The binder in this run, a nanobody, covered a patch of short strands and adjoining loops on a PEGA domain-containing protein from Actinoplanes. A proline-rich stretch ran through the patch, with small polar residues and arginines around it. All structures were computed rather than measured, and each change in binding reflects a prediction model's assessment of that variant's interface.

Target sequence: MTVIATLLVEGPPRSLAVLARAFTITVDGQVKGKVRAGRRLALALPPGAHSVQARDGVQAGPPLPVRLGPGLTTRIRVNRDGAGRPHLTETGPG

Starting nanobody: EVQLVESGGGLVQAGGSLRLSCVASGITLGGRYLAWYRQPPGNERDWVATIFRSYTYYADSVKGRFTVSRDNAKNTLYLQMNSLEPEDTATYYCWDYDDNIWGQGTLVTVSS

A model of the two together, with the target as the first chain:
Amino acid sequence: MTVIATLLVEGPPRSLAVLARAFTITVDGQVKGKVRAGRRLALALPPGAHSVQARDGVQAGPPLPVRLGPGLTTRIRVNRDGAGRPHLTETGPG
Amino acid sequence: EVQLVESGGGLVQAGGSLRLSCVASGITLGGRYLAWYRQPPGNERDWVATIFRSYTYYADSVKGRFTVSRDNAKNTLYLQMNSLEPEDTATYYCWDYDDNIWGQGTLVTVSS
Repeated sequence: MTVIATLLVEGPPRSLAVLARAFTITVDGQVKGKVRAGRRLALALPPGAHSVQARDGVQAGPPLPVRLGPGLTTRIRVNRDGAGRPHLTETGPG
Repeated sequence: EVQLVESGGGLVQAGGSLRLSCVASGITLGGRYLAWYRQPPGNERDWVATIFRSYTYYADSVKGRFTVSRDNAKNTLYLQMNSLEPEDTATYYCWDYDDNIWGQGTLVTVSS
């Protein structure tokens, strides 16, 4: 009944898969799924502003604000920063 | 001409409390993504807390001790810091994600 937007969450490259645990992805305070290295998580969400956060079971990173367009796919990637904290970045359109 | 100005830093003993303020001009804070970061001496800036719309987020090291809030009437972002530890010693910065504007920072020193 409403137009849907897609958020595509990509895990880090598999070459760093020594870190075996999945990242838990939260959108607007609700857990939406998990993503592992080399895998993707596709989420159907209402268009508009959302706040996305990743957690590795030990610690959370800063949330990433995203604006989702109706019928569009927004791509983000989860990695770790230099301190090992989960870190989300928006990957640009190709 | 967007500016963010932090205040409220100082010297405090472990276990004490401080409240930091970040006054904005040139923008209305509203529901914007606003964050506190801190830079310990000799280290990189590290995320502390975020407020975005109705949501608040905290680094695990400060969760339960720090509270981020916003007073739209005063166009001010706050960080209430309780149960301070020497490891909280840092320069604290406020940040506006949308315009990528940082304040000048306010130094917090926690002595044991």

Numbering runs sequentially along each chain rather than following an antibody scheme. In the starting model, the binder's Tyr33, Trp47, Thr50 and Tyr57 gathered around target Pro63, while its Tyr33, Phe52 and Tyr97 lay against target Pro65. Binder Asp46 and Asp60 formed salt bridges with target Arg85 and Arg55, respectively.

The first step, p.Tyr57Phe in CDR2, was predicted to bind far less strongly than the starting design. The tyrosine had hydrogen-bonded to target Ser51 and rested against Gln53 and Pro63, whereas the variant could not be placed reliably. Losing the hydroxyl may have mattered in this setting.

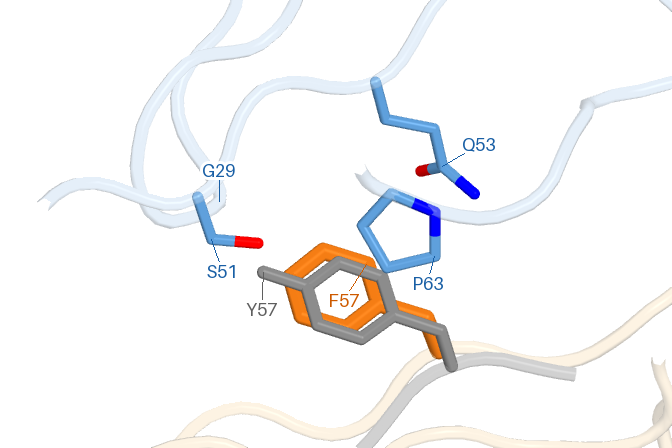
Close-up of p.Tyr57Phe, with the old side chain gray, the new one orange, and target Gly29, Ser51, Gln53 and Pro63 blue. In every panel, a dashed line is a polar contact in that particular model; the text goes by what most predictions agree on, which may be fewer bonds.

Next, p.Tyr55Trp, also in CDR2, came out better than the starting design in predicted binding. The tyrosine had only grazed target Asp28, but the tryptophan lay against both Asp28 and Ser51, presumably because its larger ring reached further. This variant became the current lead.

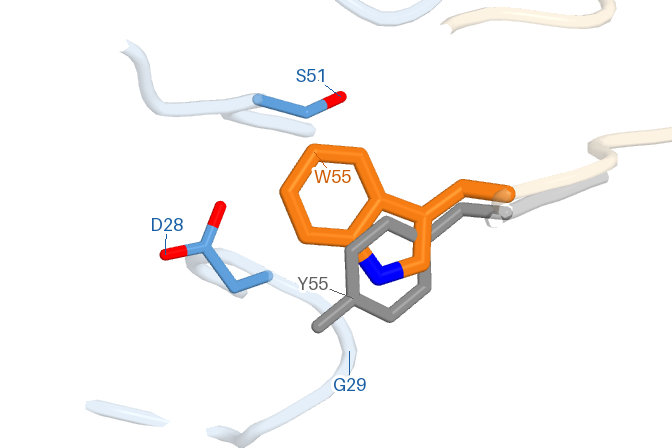
The p.Tyr55Trp site with target Asp28, Gly29 and Ser51.

The pairing of p.Tyr33Trp in CDR1 with p.Asp99Gly in CDR3 was strongly detrimental to modelled binding. Tyr33 had hydrogen-bonded to the backbone of target Pro63 and covered Pro63 and Pro65, while Asp99 had no lasting contact. The variant had no dependable pose, and this step could not separate the mutations.

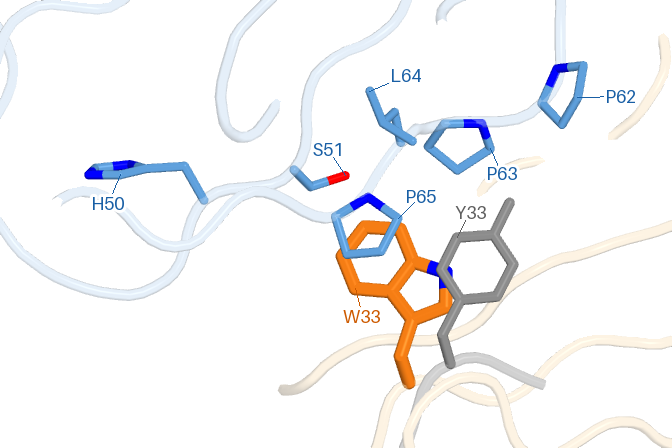
The p.Tyr33Trp site with target His50, Ser51 and Pro62 through Pro65.

Judged against the current lead, p.Phe52Asn, p.Tyr57Phe and p.Asp99Gly together gave greatly diminished predicted binding. They removed the CDR2 ring that lay on target Ser51 and Pro65, along with the hydroxyl at 57, and no convincing complex emerged.

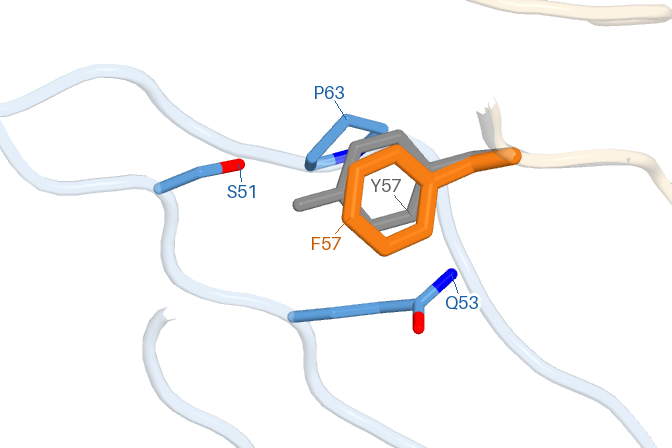
The p.Tyr57Phe site, overlaid on the earlier pose, with target Ser51, Gln53 and Pro63.

The CDR2 mutations p.Thr50Gly, p.Arg53Thr and p.Ala59Ser left the modelled hold much looser. Thr50 had sat against target Pro63, whereas Arg53 and Ala59 merely brushed target Ala49 and Arg85. Glycine could have left a gap beside the proline, but the placement was uncertain and no mutation was isolated.

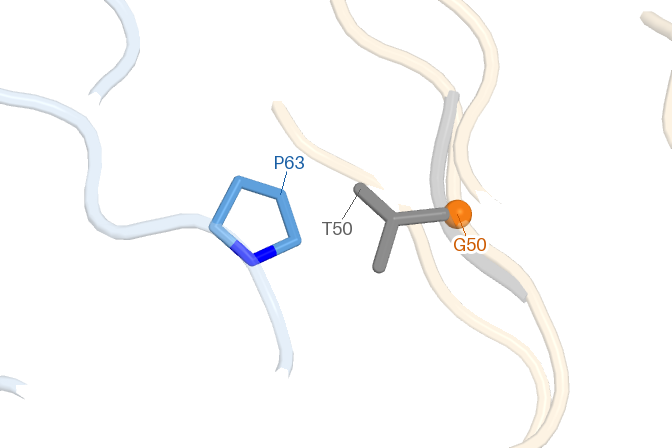
The p.Thr50Gly site, overlaid on the earlier pose, with target Pro63.

On its own, p.Tyr33Trp severely compromised predicted affinity, and the pose was again unresolved. Tryptophan lacks tyrosine's hydroxyl and needs more room, which these particular neighbours may not have allowed. Evidently the earlier pair had not needed p.Asp99Gly to do poorly.

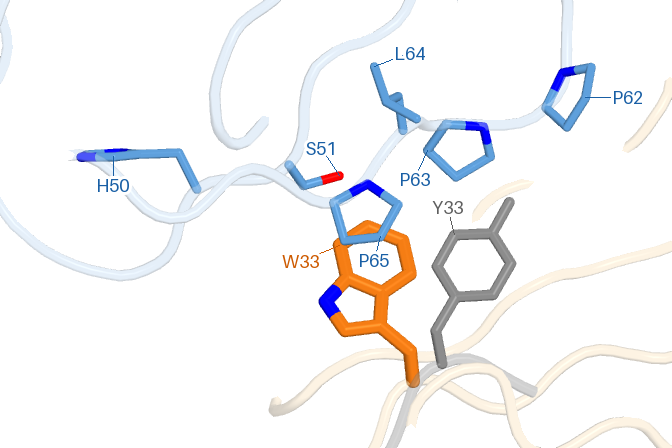
The p.Tyr33Trp mutation beside target His50, Ser51 and Pro62 through Pro65.

The p.Phe52Arg variant was predicted to bind far more weakly than the current lead. A flat ring against target Ser51 and Pro65 gave way to a flexible, charged chain, probably a poor cover for proline, and the binder found no settled position.

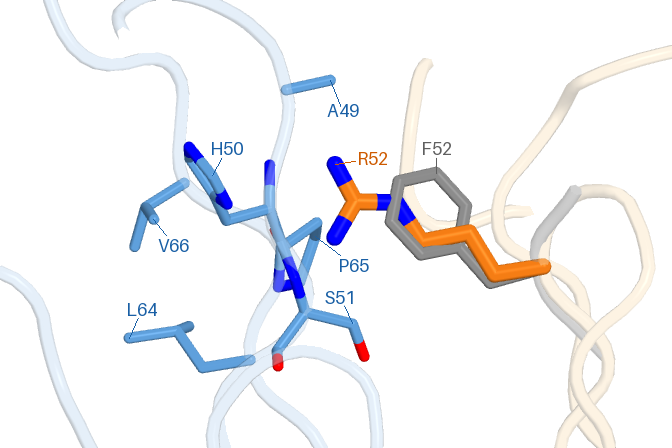
The p.Phe52Arg site, overlaid on the earlier pose, with target Ala49 through Ser51 and Leu64 through Val66.

At the same position, p.Phe52Asn also came out far worse in the calculation, with no trustworthy pose. With tyrosine at 33, the binder seemed to depend on Phe52 for help in covering target Pro65, which a small amide could hardly supply.

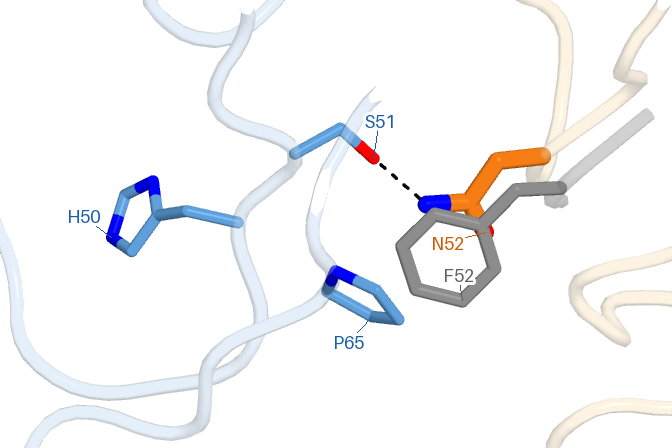
The p.Phe52Asn site with target His50, Ser51 and Pro65.

Combining p.Tyr33Trp, p.Phe52Asn and p.Trp55Met was beneficial for predicted binding. Trp33 gave up the backbone hydrogen bond but spanned target Ser51, Pro63 and Pro65. Neither Asn52 nor Met55 kept a steady contact, and framework Glu44 now met target Ala83.

The mutations at 33 and 52 had each done badly alone, so their effects depended on context. Plausibly, shrinking the neighbours made room for the indole, which took over the surface Phe52 had covered, though methionine's share was not isolated. All three were carried forward in the current lead.

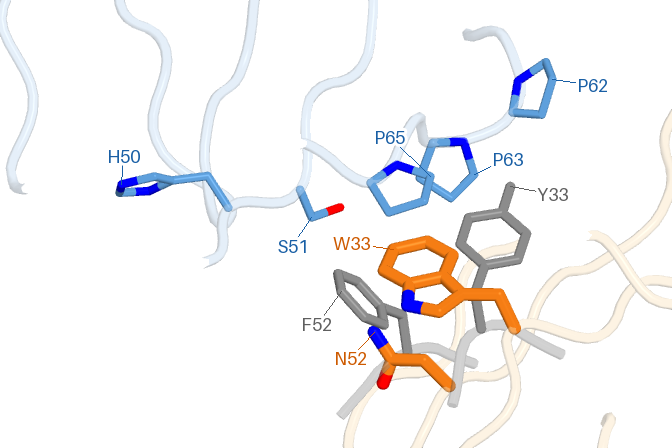
The p.Tyr33Trp and p.Phe52Asn sites with target His50, Ser51, Pro62, Pro63 and Pro65.

Relative to that design, p.Trp33Thr, p.Tyr57Trp and p.Ala59Gly gave sharply diminished computed binding. They stripped the indole from the target prolines, added bulk beside target Ser51 and Gln53, and trimmed a marginal contact with Arg85. With no firm pose, the blame could not be apportioned.

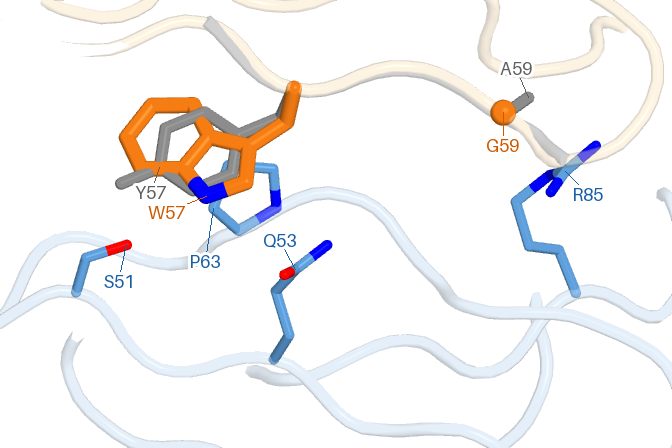
The p.Tyr57Trp and p.Ala59Gly sites, overlaid on the earlier pose, with target Ser51, Gln53, Pro63 and Arg85.

The single mutation p.Tyr57Leu left the predicted hold far looser and the placement doubtful. Leucine offered neither the hydrogen bond to target Ser51 nor a flat face for Pro63, suggesting that hydrophobicity alone was insufficient here.

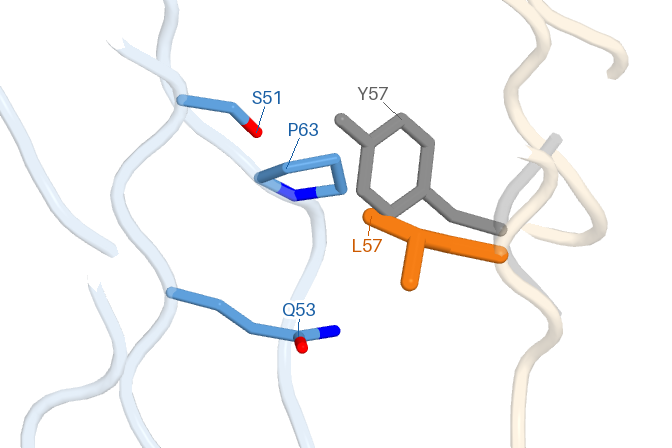
The p.Tyr57Leu site with target Ser51, Gln53 and Pro63.

Together, p.Tyr57Phe and p.Asp99Gly boosted predicted affinity. Phe57 lost the hydrogen bond to target Ser51 and the contact with Gln53, but lay against Ser51 and Pro63. Binder Asn52 now hydrogen-bonded to Ser51, and Met55 reached target Asp28. Gly99, like the aspartate, stayed off the interface, so the contacts did not explain any contribution from it.

Asn52 may have made the hydroxyl dispensable. Yet the same residues at 52, 57 and 99 had fared poorly alongside Tyr33 and Trp55, so the arrangement apparently needed Trp33, Met55 or both. Both mutations were kept in the current lead, where Trp33 also touched target Leu64.

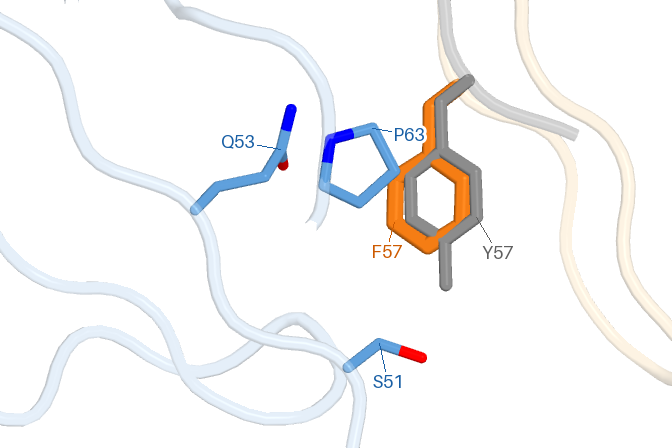
The p.Tyr57Phe site with target Ser51, Gln53 and Pro63.

The variant carrying p.Gly30Ser, p.Trp33Phe and p.Phe57Asp was expected to bind far less strongly. Gly30 in CDR1 had no regular target contact, so the smaller ring at 33 and the charge beside target Pro63 were likelier causes, although no reliable pose was available to confirm this.

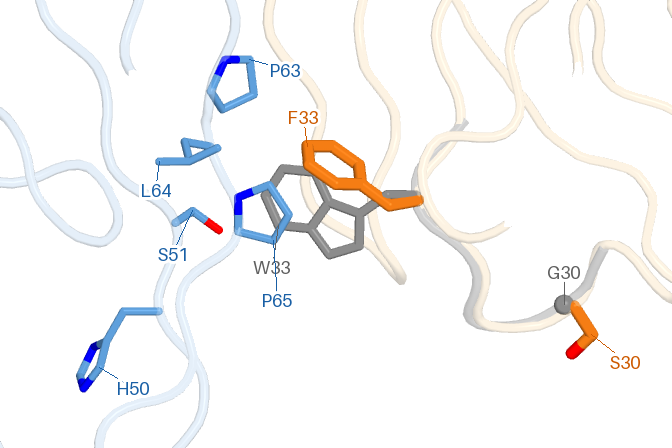
The p.Trp33Phe and p.Gly30Ser sites, overlaid on the earlier pose, with target His50, Ser51 and Pro63 through Pro65.

The set p.Trp33Phe, p.Phe57Tyr and p.Ala59Gly was much worse than the current lead in modelled binding. Here the binder could still be placed. Phe33 retained target Pro63, Leu64 and Pro65, and Tyr57 retained Pro63, but both lost Ser51. Gly59 still skimmed target Arg85, and binder Tyr97 gained Leu64. Uncovering Ser51 may have been the cost, though no single mutation could be blamed.

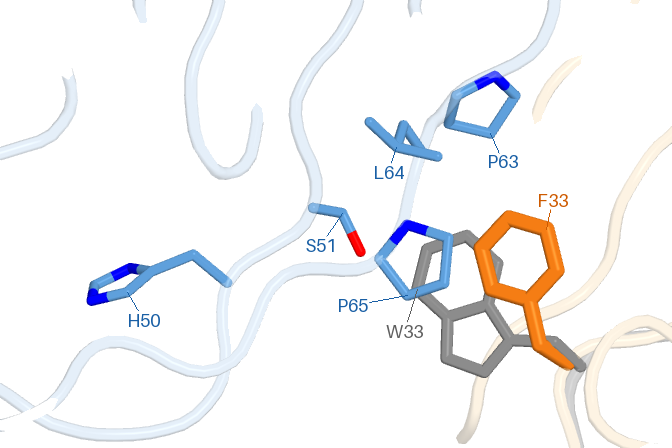
The p.Trp33Phe site with target His50, Ser51 and Pro63 through Pro65.

For predicted binding, p.Phe57Thr was highly detrimental, leaving no credible pose. The short, branched side chain probably could not span target Ser51 and Pro63 as the ring had.

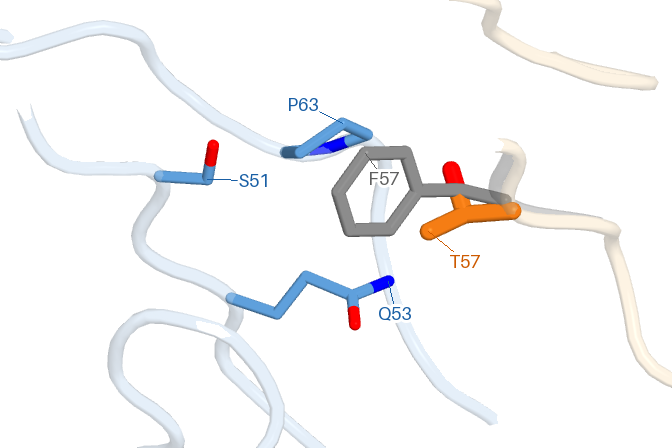
The p.Phe57Thr site, overlaid on the earlier pose, with target Ser51, Gln53 and Pro63.

Against the current lead, p.Trp33Thr alone gave greatly reduced computed binding and an ill-defined complex. The indole had covered target Ser51, Pro63, Leu64 and Pro65, much more surface than threonine could be expected to reach.

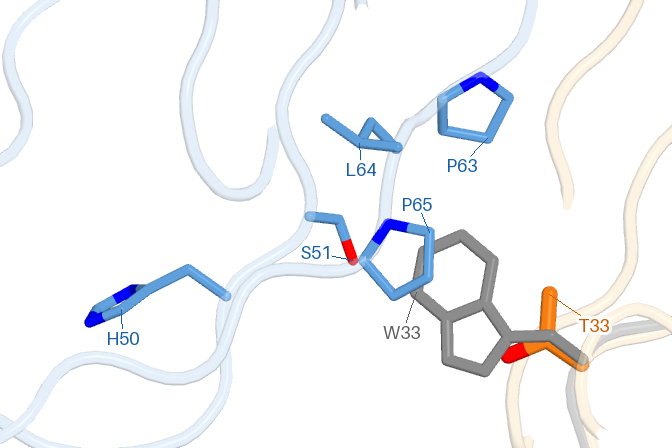
The p.Trp33Thr site, overlaid on the earlier pose, with target His50, Ser51 and Pro63 through Pro65.

The pair p.Thr50Leu and p.Ala59Phe loosened the modelled hold greatly. Both enlarged small residues, one against target Pro63 and the other near Arg85. Crowding was plausible, but the pose was too uncertain to show it.

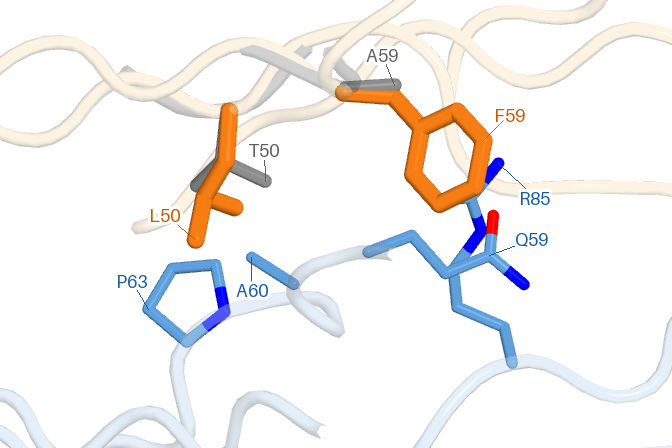
The p.Thr50Leu and p.Ala59Phe sites, overlaid on the earlier pose, with target Gln59, Ala60, Pro63 and Arg85.

The p.Trp33Ala mutation badly compromised predicted affinity, and the binder had no stable placement. A methyl group presumably left target Ser51 and the prolines largely bare, consistent with the threonine result.

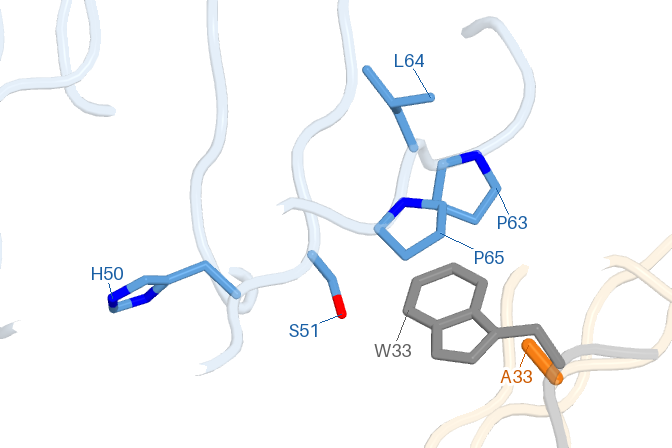
The p.Trp33Ala site, overlaid on the earlier pose, with target His50, Ser51 and Pro63 through Pro65.

The best design overall therefore carried p.Tyr33Trp, p.Phe52Asn, p.Tyr55Met, p.Tyr57Phe and p.Asp99Gly. It had a confidently modelled interface and was predicted to bind far better than the start.

Final nanobody: EVQLVESGGGLVQAGGSLRLSCVASGITLGGRWLAWYRQPPGNERDWVATINRSMTFYADSVKGRFTVSRDNAKNTLYLQMNSLEPEDTATYYCWDYDGNIWGQGTLVTVSS

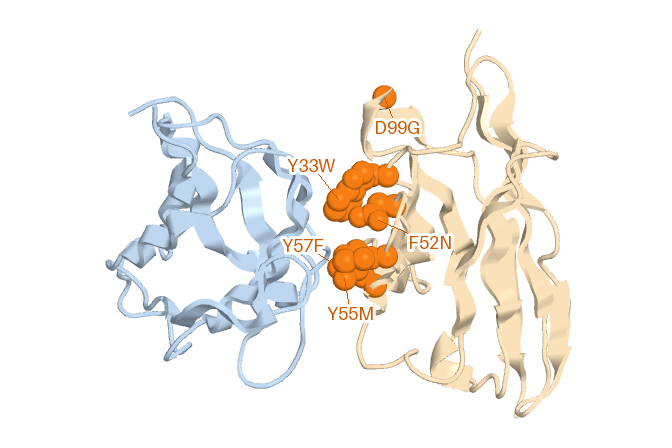
The whole final complex, with the target pale blue, the binder pale orange, and side chains that differ from the start as orange spheres.

For this target, the predictions favor aromatic cover over its Ser51 and Pro63 through Pro65. On the binder, that means tryptophan at 33 and phenylalanine at 57, accompanied by Asn52 hydrogen-bonding to target Ser51 and Met55 against target Asp28. These are best treated as a set, since the mutations at 33, 52 and 57 each lowered predicted binding when made alone in earlier backgrounds.

Binder Trp47, Thr50 and Tyr97 complete the cover of the prolines, while Asp46 and Asp60 pair with target Arg85 and Arg55. Of these, only Thr50 was varied, so the others are supported by modelled contacts alone. The predictions argue against shrinking Trp33, putting a nonaromatic residue at 57, or removing Phe52 while 33 is still tyrosine. More tentatively, since they were changed only in combinations, they favor leaving Thr50 and Ala59 as they are.